# Fitting a helical minibinder to a bacterial DUF433 protein

How does a small protein hold on to helices whose leucines, isoleucines and aromatic rings are interspersed with charged side chains? It has to cover the oily patches without stranding a charge, and keep its own fold while doing so. That is the problem posed by our target, a bacterial DUF433 domain-containing protein.

Here is the target: MRKVSIDQLEPGMVLERPILRGSTVFLGKGVVLGETAISRLRSMEIEHAFVEGSEEQPISRDEAMTLLDERFRNKEDDPLLKHIKNLVREHIAGLYD

And here is the starting binder, 84 residues in four helices: MSEKELFERLIEKMEEVEENPSKENIEGLYDILDEIAERSPSWNEKSFKEALREILEDKRKRGFKSESLLRKIRKAIEAFPESQ

Predicted complex (target, then binder):
């Protein structure tokens, strides 16, 4: 379950909690949001909705390093880029200590 | 976009990643590296070092939040010898 601001809702998200208008259910749990529903929600005085999904987790150091190396594997013959990449690598390594 | 502006974006994103190392922030950081990689063959070491020194000085005046990042930037400047 993820808490998402109304401005960040996208078509295809599925409600995990019902949205009420007063004492009446406006949109029920399990409803797949379409553009019309999202537009109506933006006109209401609500700030957040709860949708299906997991809370976003920080990626692991190993995953971050793997992504860096994969994206830049074929670009290591540029000495300036190599230095900039090393700066970034050292920064990422330090985030998890 | 100029060399300096691209490096400014890189440093700002590195600060954002330090505050929140989400996948989105990490991928955004690497996107900036992609832009740098497309342009860096046309850059020289002296221009790179001058850009970093200017960014470092601007950040010191405005209050740099990350001492560890500040040290890494200084180390990067020192890692490239000046061309003669």
């Amino acid at each position: 379950m993820r808490k998402v601001s109304i401005d960040q809702l996208e078509p295809g998200m599925v409600l995990e909690r019902p949205i009420l208008r007063g004492s009446t259910v406006f949109l029920g749990k399990g409803v797949v949001l379409g553009e019309t529903a999202i537009s109506r929600l933006r006109s209401m005085e609500i700030e957040h909705a709860f949708v299906e999904g997991s809370e976003e987790q920080p990626i692991s150091r190993d995953e971050a390093m793997t992504l860096l190396d994969e994206r830049f594997r074929n670009k290591e013959d540029d000495p300036l880029l190599k230095h900039i990449k090393n700066l970034v690598r050292e920064h990422i390594a330090g985030l998890y200590d | 976009m100029s060399e300096k502006e691209l490096f400014e974006r890189l440093i700002e994103k590195m600060e954002e990643v330090e505050e929140n190392p989400s996948k989105e922030n990490i991928e955004g950081l690497y996107d900036i590296l992609d832009e740098i990689a497309e342009r860096s063959p046309s850059w020289n070491e002296k221009s790179f070092k001058e850009a970093l020194r200017e960014i470092l000085e601007d950040k010191r005046k405005r209050g740099f939040k990350s001492e560890s990042l500040l040290r890494k930037i200084r180390k990067a400047i020192e890692a490239f010898p000046e061309s003669q």

All the structures and binding changes we discuss come from computation, not from experiment. Each mutant is compared with the best design so far, the template. Replacements are always in the binder, and the residues they touch belong to the target.

## Ser40His, Phe48Met and Phe80Ser

We begin with Ser40 in helix 2, which hydrogen-bonds to target Asp78. Phe48 in helix 3 rests on Leu80 and Ile84, and Phe80, in a loop, on Leu80 and His83.

Predicted binding is essentially unchanged, so the template stays. His40 and Ser80 make no lasting contact, but Met48 keeps both partners and adds His83, while binder Arg39 forms a salt bridge with Asp78. Gains and losses may cancel.

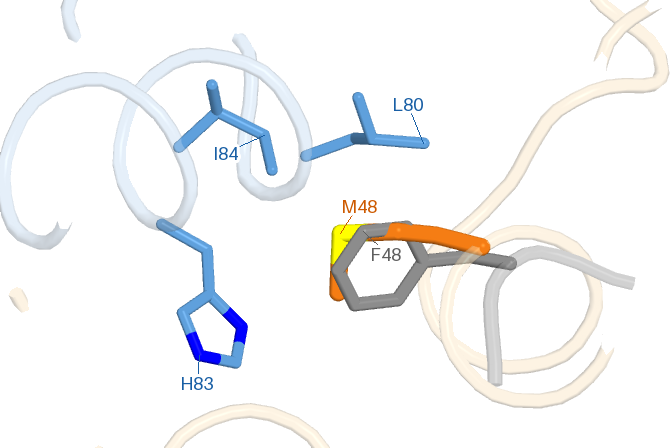
Phe48Met near target Leu80, His83 and Ile84, with the old binder overlaid on the new pose; old side chains are gray, new ones orange and target residues blue. Only one of the repeated predictions is pictured each time, with dashes for its possible hydrogen bonds; the discussion ignores those that don't recur across predictions.

## Pro21Arg, Ile26Phe and Ala37Ile

Pro21, in the first loop, shares a backbone hydrogen bond with target Ile59. In helix 2, Ile26 lies against Ile59 and Ala64, and Ala37 against Lys75 and Leu81.

This mutant is expected to be a stronger binder, and becomes the template. Arg21 keeps the backbone bond, lies along Pro58, Leu95 and Tyr96, and hydrogen-bonds to the Leu95 backbone. Phe26 extends to Ile92, and Ile37 adds Arg71 and Phe72. The larger side chains probably cover more nonpolar surface, though we cannot divide the credit among them.

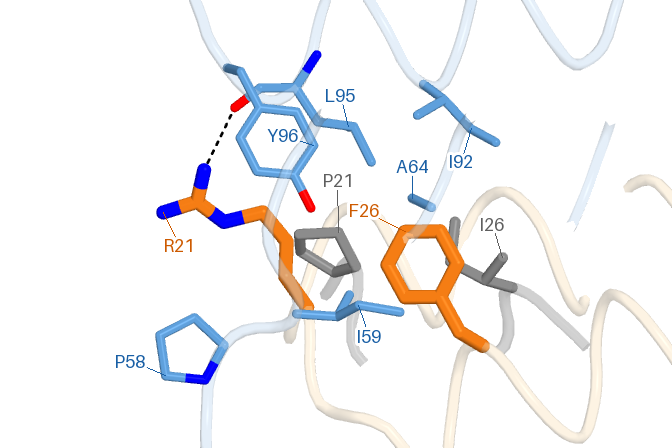
Pro21Arg and Ile26Phe with target Pro58, Ile59, Ala64, Ile92, Leu95 and Tyr96.

## Lys72Leu and Ala79Leu

In helix 4, Lys72 leans on target Glu90 and His91, hydrogen-bonding to the latter. Ala79 only grazes His83.

The prediction hardly moves, and we keep the template. Leu72 gives up the hydrogen bond and gains Leu87, perhaps an even trade. Leu79 remains at the margin.

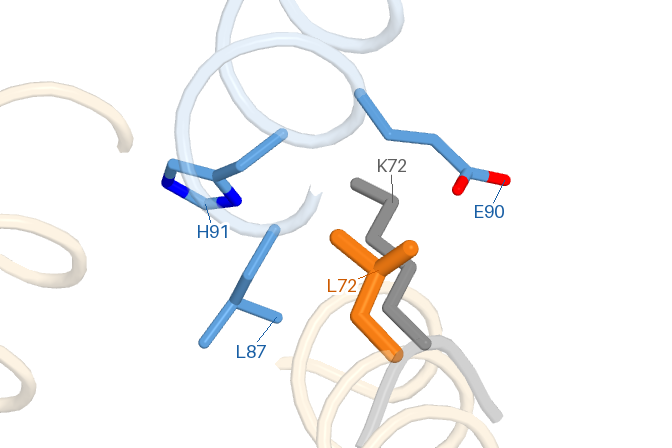
Lys72Leu beside target Leu87, Glu90 and His91.

## Phe7Tyr and Phe80Met

Phe7 in helix 1 contacts target Ile84, and Phe80 now rests on His83 alone.

Predicted binding is stronger, and both replacements are carried forward. Tyr7 merely brushes Leu80 and Ile84, Met80 keeps His83, and binder Phe48 now reaches His83 too. Other contacts disappear, including the hydrogen bond from binder Lys72, so the interface offers no clear explanation.

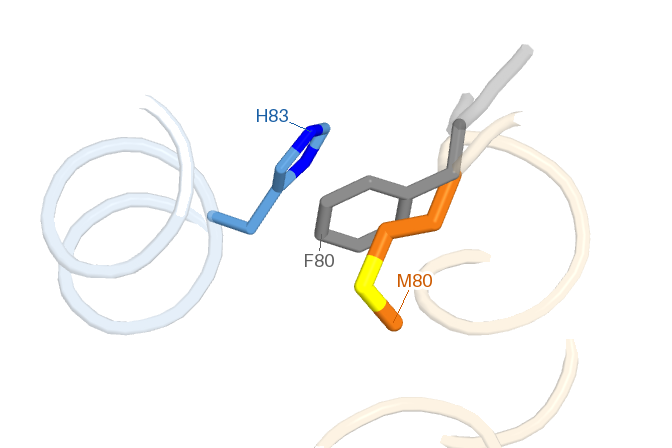
Phe80Met next to target His83.

## Met1Asn and Val17Ala

Met1, at the start of the chain, has no regular partner. Val17 in helix 1 sits against target Leu95.

The pair gives stronger predicted binding and joins the template. Yet Asn1 stays clear of the target, and Ala17 hardly reaches Leu95. Alanine suits a helix better than valine and may leave its neighbors more room, but the contacts do not account for the gain.

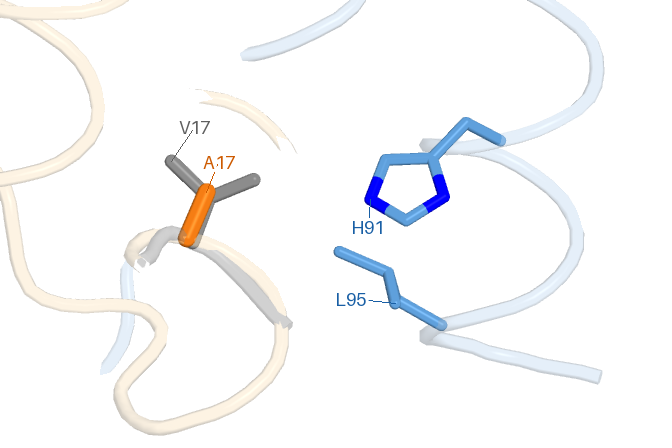
Val17Ala with target His91 and Leu95.

## Arg21Leu, Leu33Val and Ile73Trp

Arg21 hydrogen-bonds to the backbones of target Ile59 and Leu95 and lies along Leu95 and Tyr96. Leu33 in helix 2 spans Phe72 and Val88, while Ile73 in helix 4 skims Leu87.

We expect a weaker binder here, and leave these replacements behind. Leu21 keeps its nonpolar contacts but loses the bond to Leu95, and Val33 falls short of Val88. Trp73 settles on Leu87, while binder Met14 loses that residue. Lost reach or crowding could be responsible.

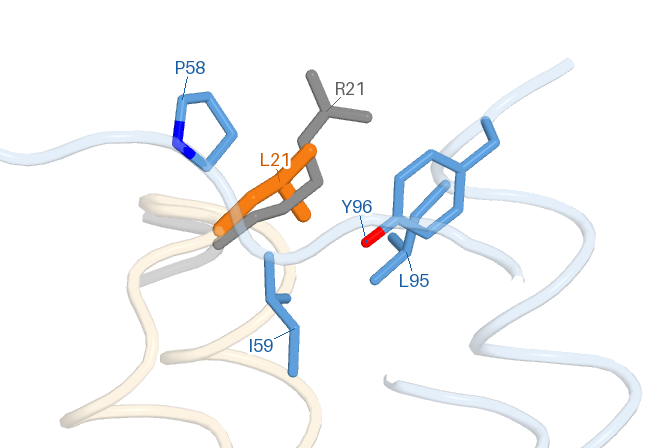
Arg21Leu among target Pro58, Ile59, Leu95 and Tyr96.

## Glu24Lys and Lys72Leu

Glu24 in helix 2 has no consistent partner, and Lys72 lies against target Glu90 and His91.

Predicted binding is about the same, so neither is kept. Leu72 preserves both contacts. Lys24 reaches Pro58, Tyr96 and the Leu95 backbone, but binder Arg21 lets go of Ile59 and Tyr96. The two basic side chains seem to compete for one patch.

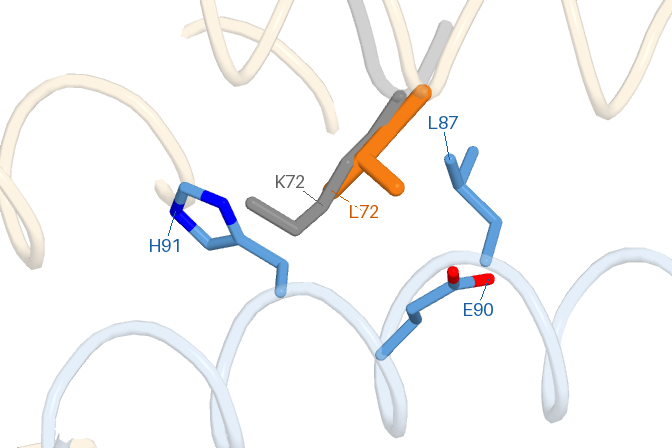
Lys72Leu with target Leu87, Glu90 and His91.

## Ser22Pro, Glu24Lys and Phe48Val

Neither Ser22, in the first loop, nor Glu24 holds the target. Phe48 covers target Leu80, His83 and Ile84.

Predicted binding is weaker, and the template stands. Pro22 grazes Pro58, Lys24 repeats the exchange we just saw, and Val48 retains only Leu80. Since that exchange came at no apparent cost before, suspicion falls on the proline or the valine.

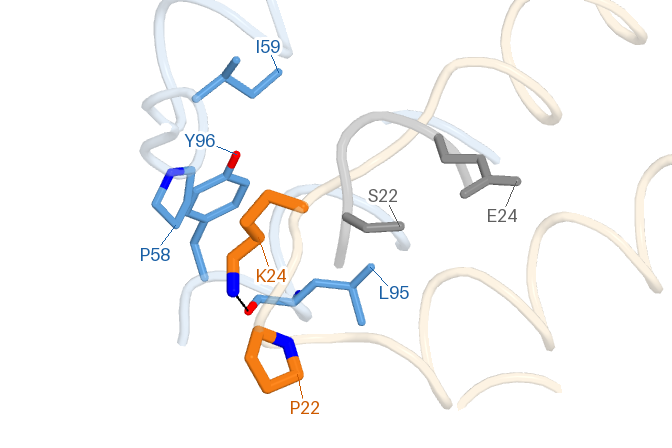
Glu24Lys and Ser22Pro near target Pro58, Ile59, Leu95 and Tyr96, with the old binder overlaid on the new pose.

## Glu27Gln and Asn44Thr

Glu27 in helix 2 makes no persistent contact, and Asn44, in a loop, just brushes target Leu80.

This mutant is expected to bind much like the template, which we retain. Gln27 skims Arg71 and Thr44 skims Leu80. Mild polar swaps at the rim probably alter too little to matter.

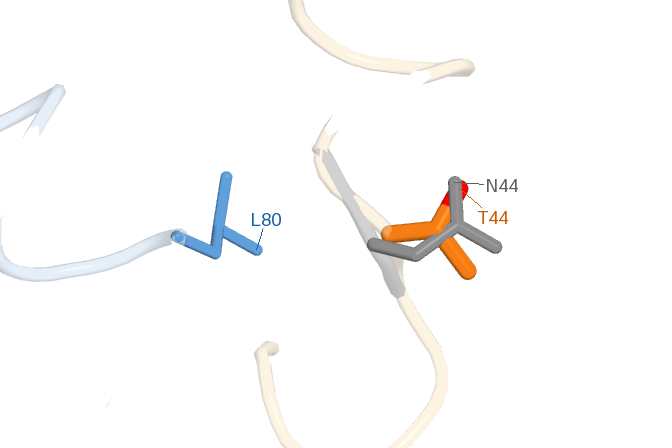
Asn44Thr near target Leu80, with the old binder overlaid on the new pose.

## Phe48Val and Lys72Leu

We return to Phe48, on target Leu80, His83 and Ile84, and Lys72, on Glu90 and His91.

The result is weaker predicted binding, and the pair is dropped. Leu72 keeps its partners, while Val48 again loses His83 and Ile84. Leucine at 72 has been tolerated twice, so valine is the likely cause. It covers less surface, and its branching next to the backbone is awkward in a helix.

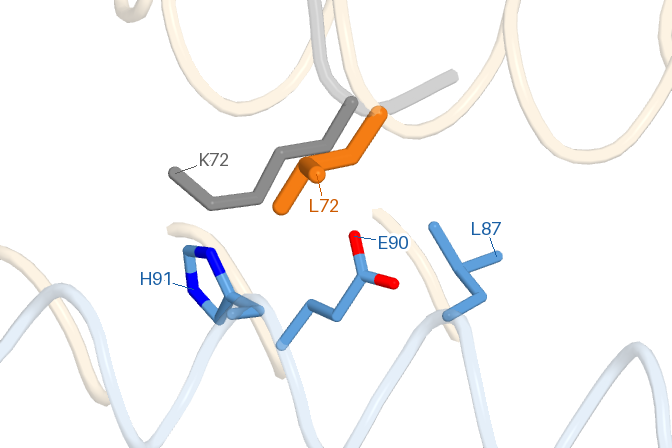
Lys72Leu alongside target Leu87, Glu90 and His91.

## Trp43Phe and Lys72Leu

Trp43, in the loop after helix 2, has only a glancing contact with target Leu80. Lys72 still meets Glu90 and His91.

Predicted binding holds level, and the template is unchanged. Both new residues reproduce the old contacts, which suggests that neither the larger ring nor the positive charge is essential.

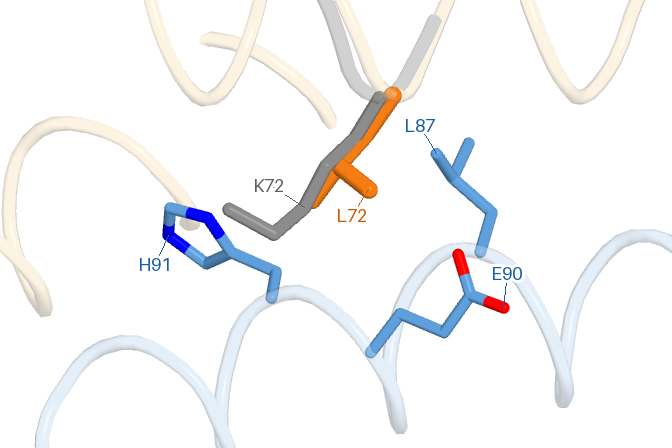
Lys72Leu and target Leu87, Glu90 and His91.

## Glu45Leu, Phe48Ala and Ala76Ile

Glu45 in helix 3 touches target Pro79 and hydrogen-bonds to His83. Phe48 covers Leu80, His83 and Ile84, and Ala76 in helix 4 meets Leu87.

There is no appreciable change in predicted binding, so we stay with the template. Ala48, like valine, keeps only Leu80, so size at this position cannot be the whole story. Leu45 now lies on Pro79 and Leu80, and Ile76 adds His83. These neighbors may compensate, or alanine may simply suit the helix better than valine.

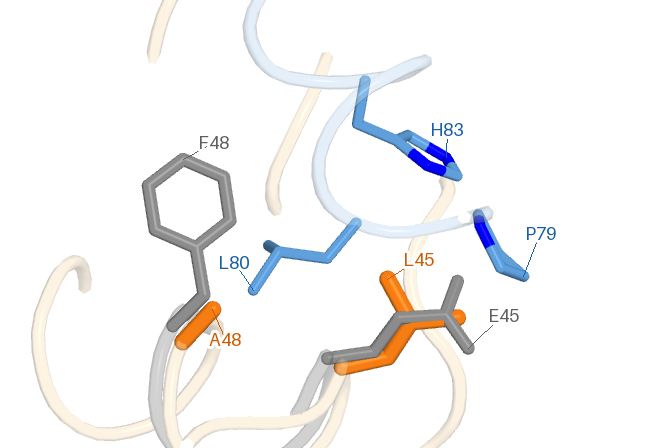
Glu45Leu and Phe48Ala with target Pro79, Leu80 and His83, the old binder overlaid on the new pose.

## Glu18Leu, Phe26Leu and Leu69Lys

Glu18 in helix 1 lies along target His91 and Leu95. Phe26 bridges Ile59, Ala64, Ile92 and Leu95, and Leu69 in helix 4 touches His91.

This mutant is expected to be a far weaker binder and is discarded. Leu18 keeps its contacts, but Leu26 holds only Ile59, Lys69 leaves the target, and binder Arg21 loses its bond to Ile59. An underfilled hydrophobic patch at 26 and a charge at 69 could both contribute.

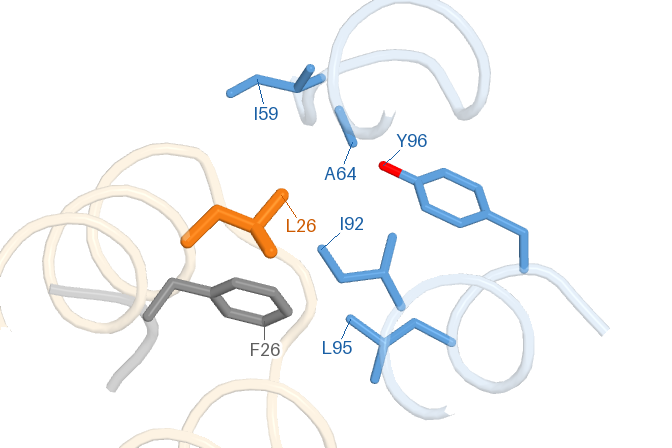
Phe26Leu among target Ile59, Ala64, Ile92, Leu95 and Tyr96.

## Asn44Phe, Leu69Glu and Lys72Arg

Asn44 is at the fringe of target Leu80. Leu69 and Lys72 both meet His91, and the lysine also touches Glu90.

Binding is predicted to be weaker, so nothing is carried forward. Phe44 gains a firmer contact with Leu80, and Arg72 trades Glu90 for a hydrogen bond to the Gly94 backbone. Glu69 loses His91, just as lysine did. Position 69 may prefer a nonpolar residue, although neither charge is tested alone.

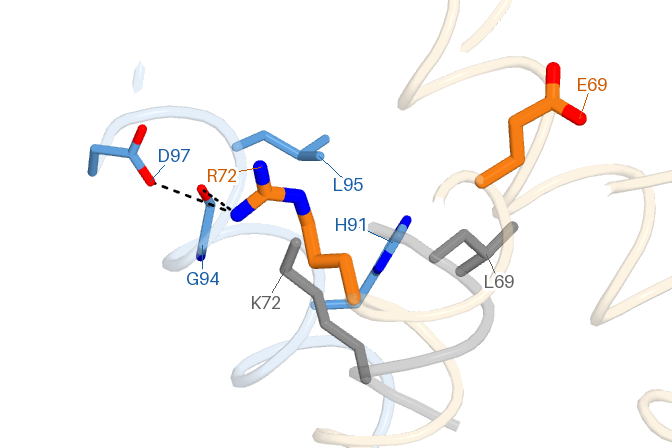
Lys72Arg and Leu69Glu near target His91, Gly94, Leu95 and Asp97, with the old binder overlaid on the new pose.

## Lys72Leu and Ala79Leu on the current template

Lys72 contacts target Glu90 and His91, and Ala79 sits at the edge of His83.

As on the earlier template, predicted binding is similar, and the pair is not adopted. Both leucines match the old contacts, apparently finding little extra surface to bury.

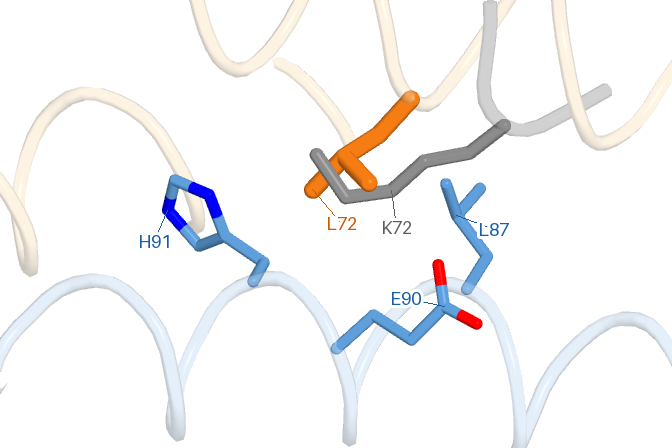
Lys72Leu near target Leu87, Glu90 and His91.

## Tyr7Trp and Asp34Gln

Tyr7 lightly touches target Leu80 and Ile84. Asp34 in helix 2 forms a salt bridge with Arg71.

The template stays, because predicted binding is weaker. Trp7 presses on Ile84, while Gln34 offers Arg71 only a neutral hydrogen bond and binder Asp31 takes up a salt bridge with it. That substitute may be inadequate, or the bulky tryptophan may disturb its neighbors, since binder Phe48 loses His83.

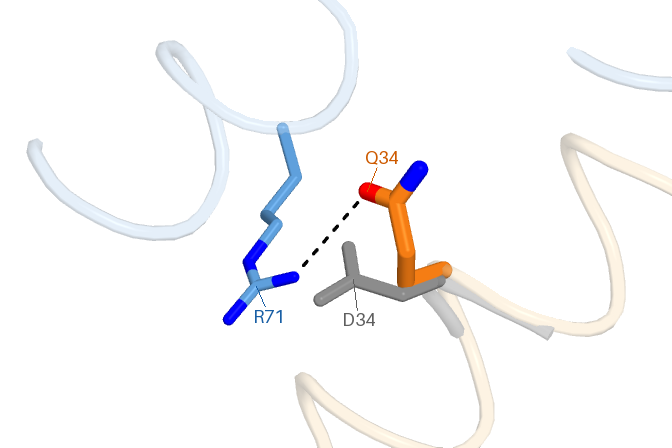
Asp34Gln facing target Arg71.

## Met14Val and Leu29Gln

Met14 in helix 1 stretches across target Leu87, Val88 and His91, with a backbone hydrogen bond to the histidine. Leu29 in helix 2 grazes Val88 and Ile92.

Predicted binding is much weaker, and the mutant is set aside. Val14 retains only His91, without the hydrogen bond, and Gln29 still grazes the same two residues. The short valine probably leaves a gap, while glutamine puts a polar amide in oily surroundings. Either could be costly.

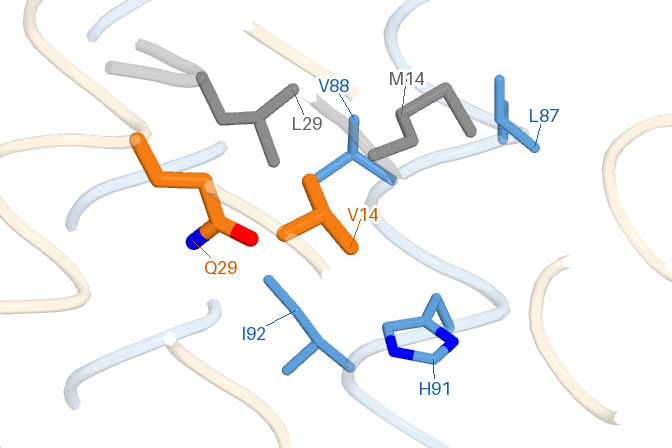
Met14Val and Leu29Gln with target Leu87, Val88, His91 and Ile92.

## What this target wants from a binder

The best design carries Met1Asn, Phe7Tyr, Val17Ala, Pro21Arg, Ile26Phe, Ala37Ile and Phe80Met. Its interface is modelled with confidence, and it is expected to be a far stronger binder than the starting design.

Its sequence is: NSEKELYERLIEKMEEAEENRSKENFEGLYDILDEIIERSPSWNEKSFKEALREILEDKRKRGFKSESLLRKIRKAIEAMPESQ

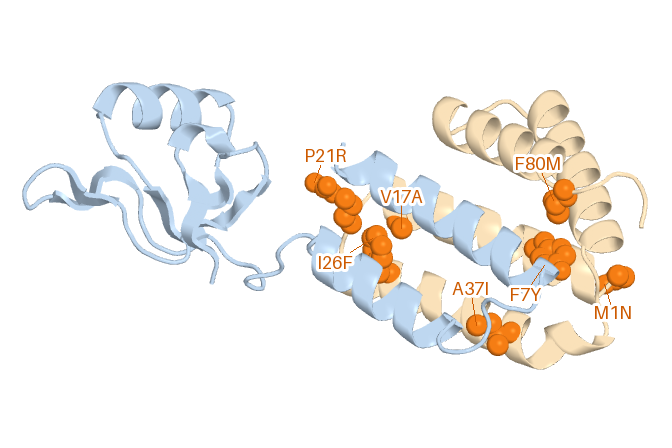
The final complex, with the target pale blue, the binder pale orange and side chains that differ from the start as orange spheres.

Because replacements come in groups, our position-by-position lessons are inferences. The predictions favor hydrophobic side chains with enough reach: binder Met14 across target Leu87, Val88 and His91, Phe26 between Ile59 and Ile92, Leu33 on Phe72 and Val88, and Ile37 on Phe72 and Leu81. Binder Phe48 covers target Leu80, His83 and Ile84, although methionine and alanine are each tolerated there alongside other replacements. Binder Tyr30, never varied, lies on target Leu67, Leu68 and Arg71.

Around this core, the predictions favor polar groups with a definite partner: binder Arg21 at the backbone of target Leu95, and Asp34 opposite Arg71. Binder positions 27, 43, 72 and 79 appear forgiving of the swaps seen in the neutral mutants.

What they disfavor is shortening binder residues 14, 26 or 33, placing valine at 48, removing the charge at 34, or putting polar side chains at 29 and 69. For this target, the computed preference is for well-covered hydrophobic patches bordered by paired polar groups.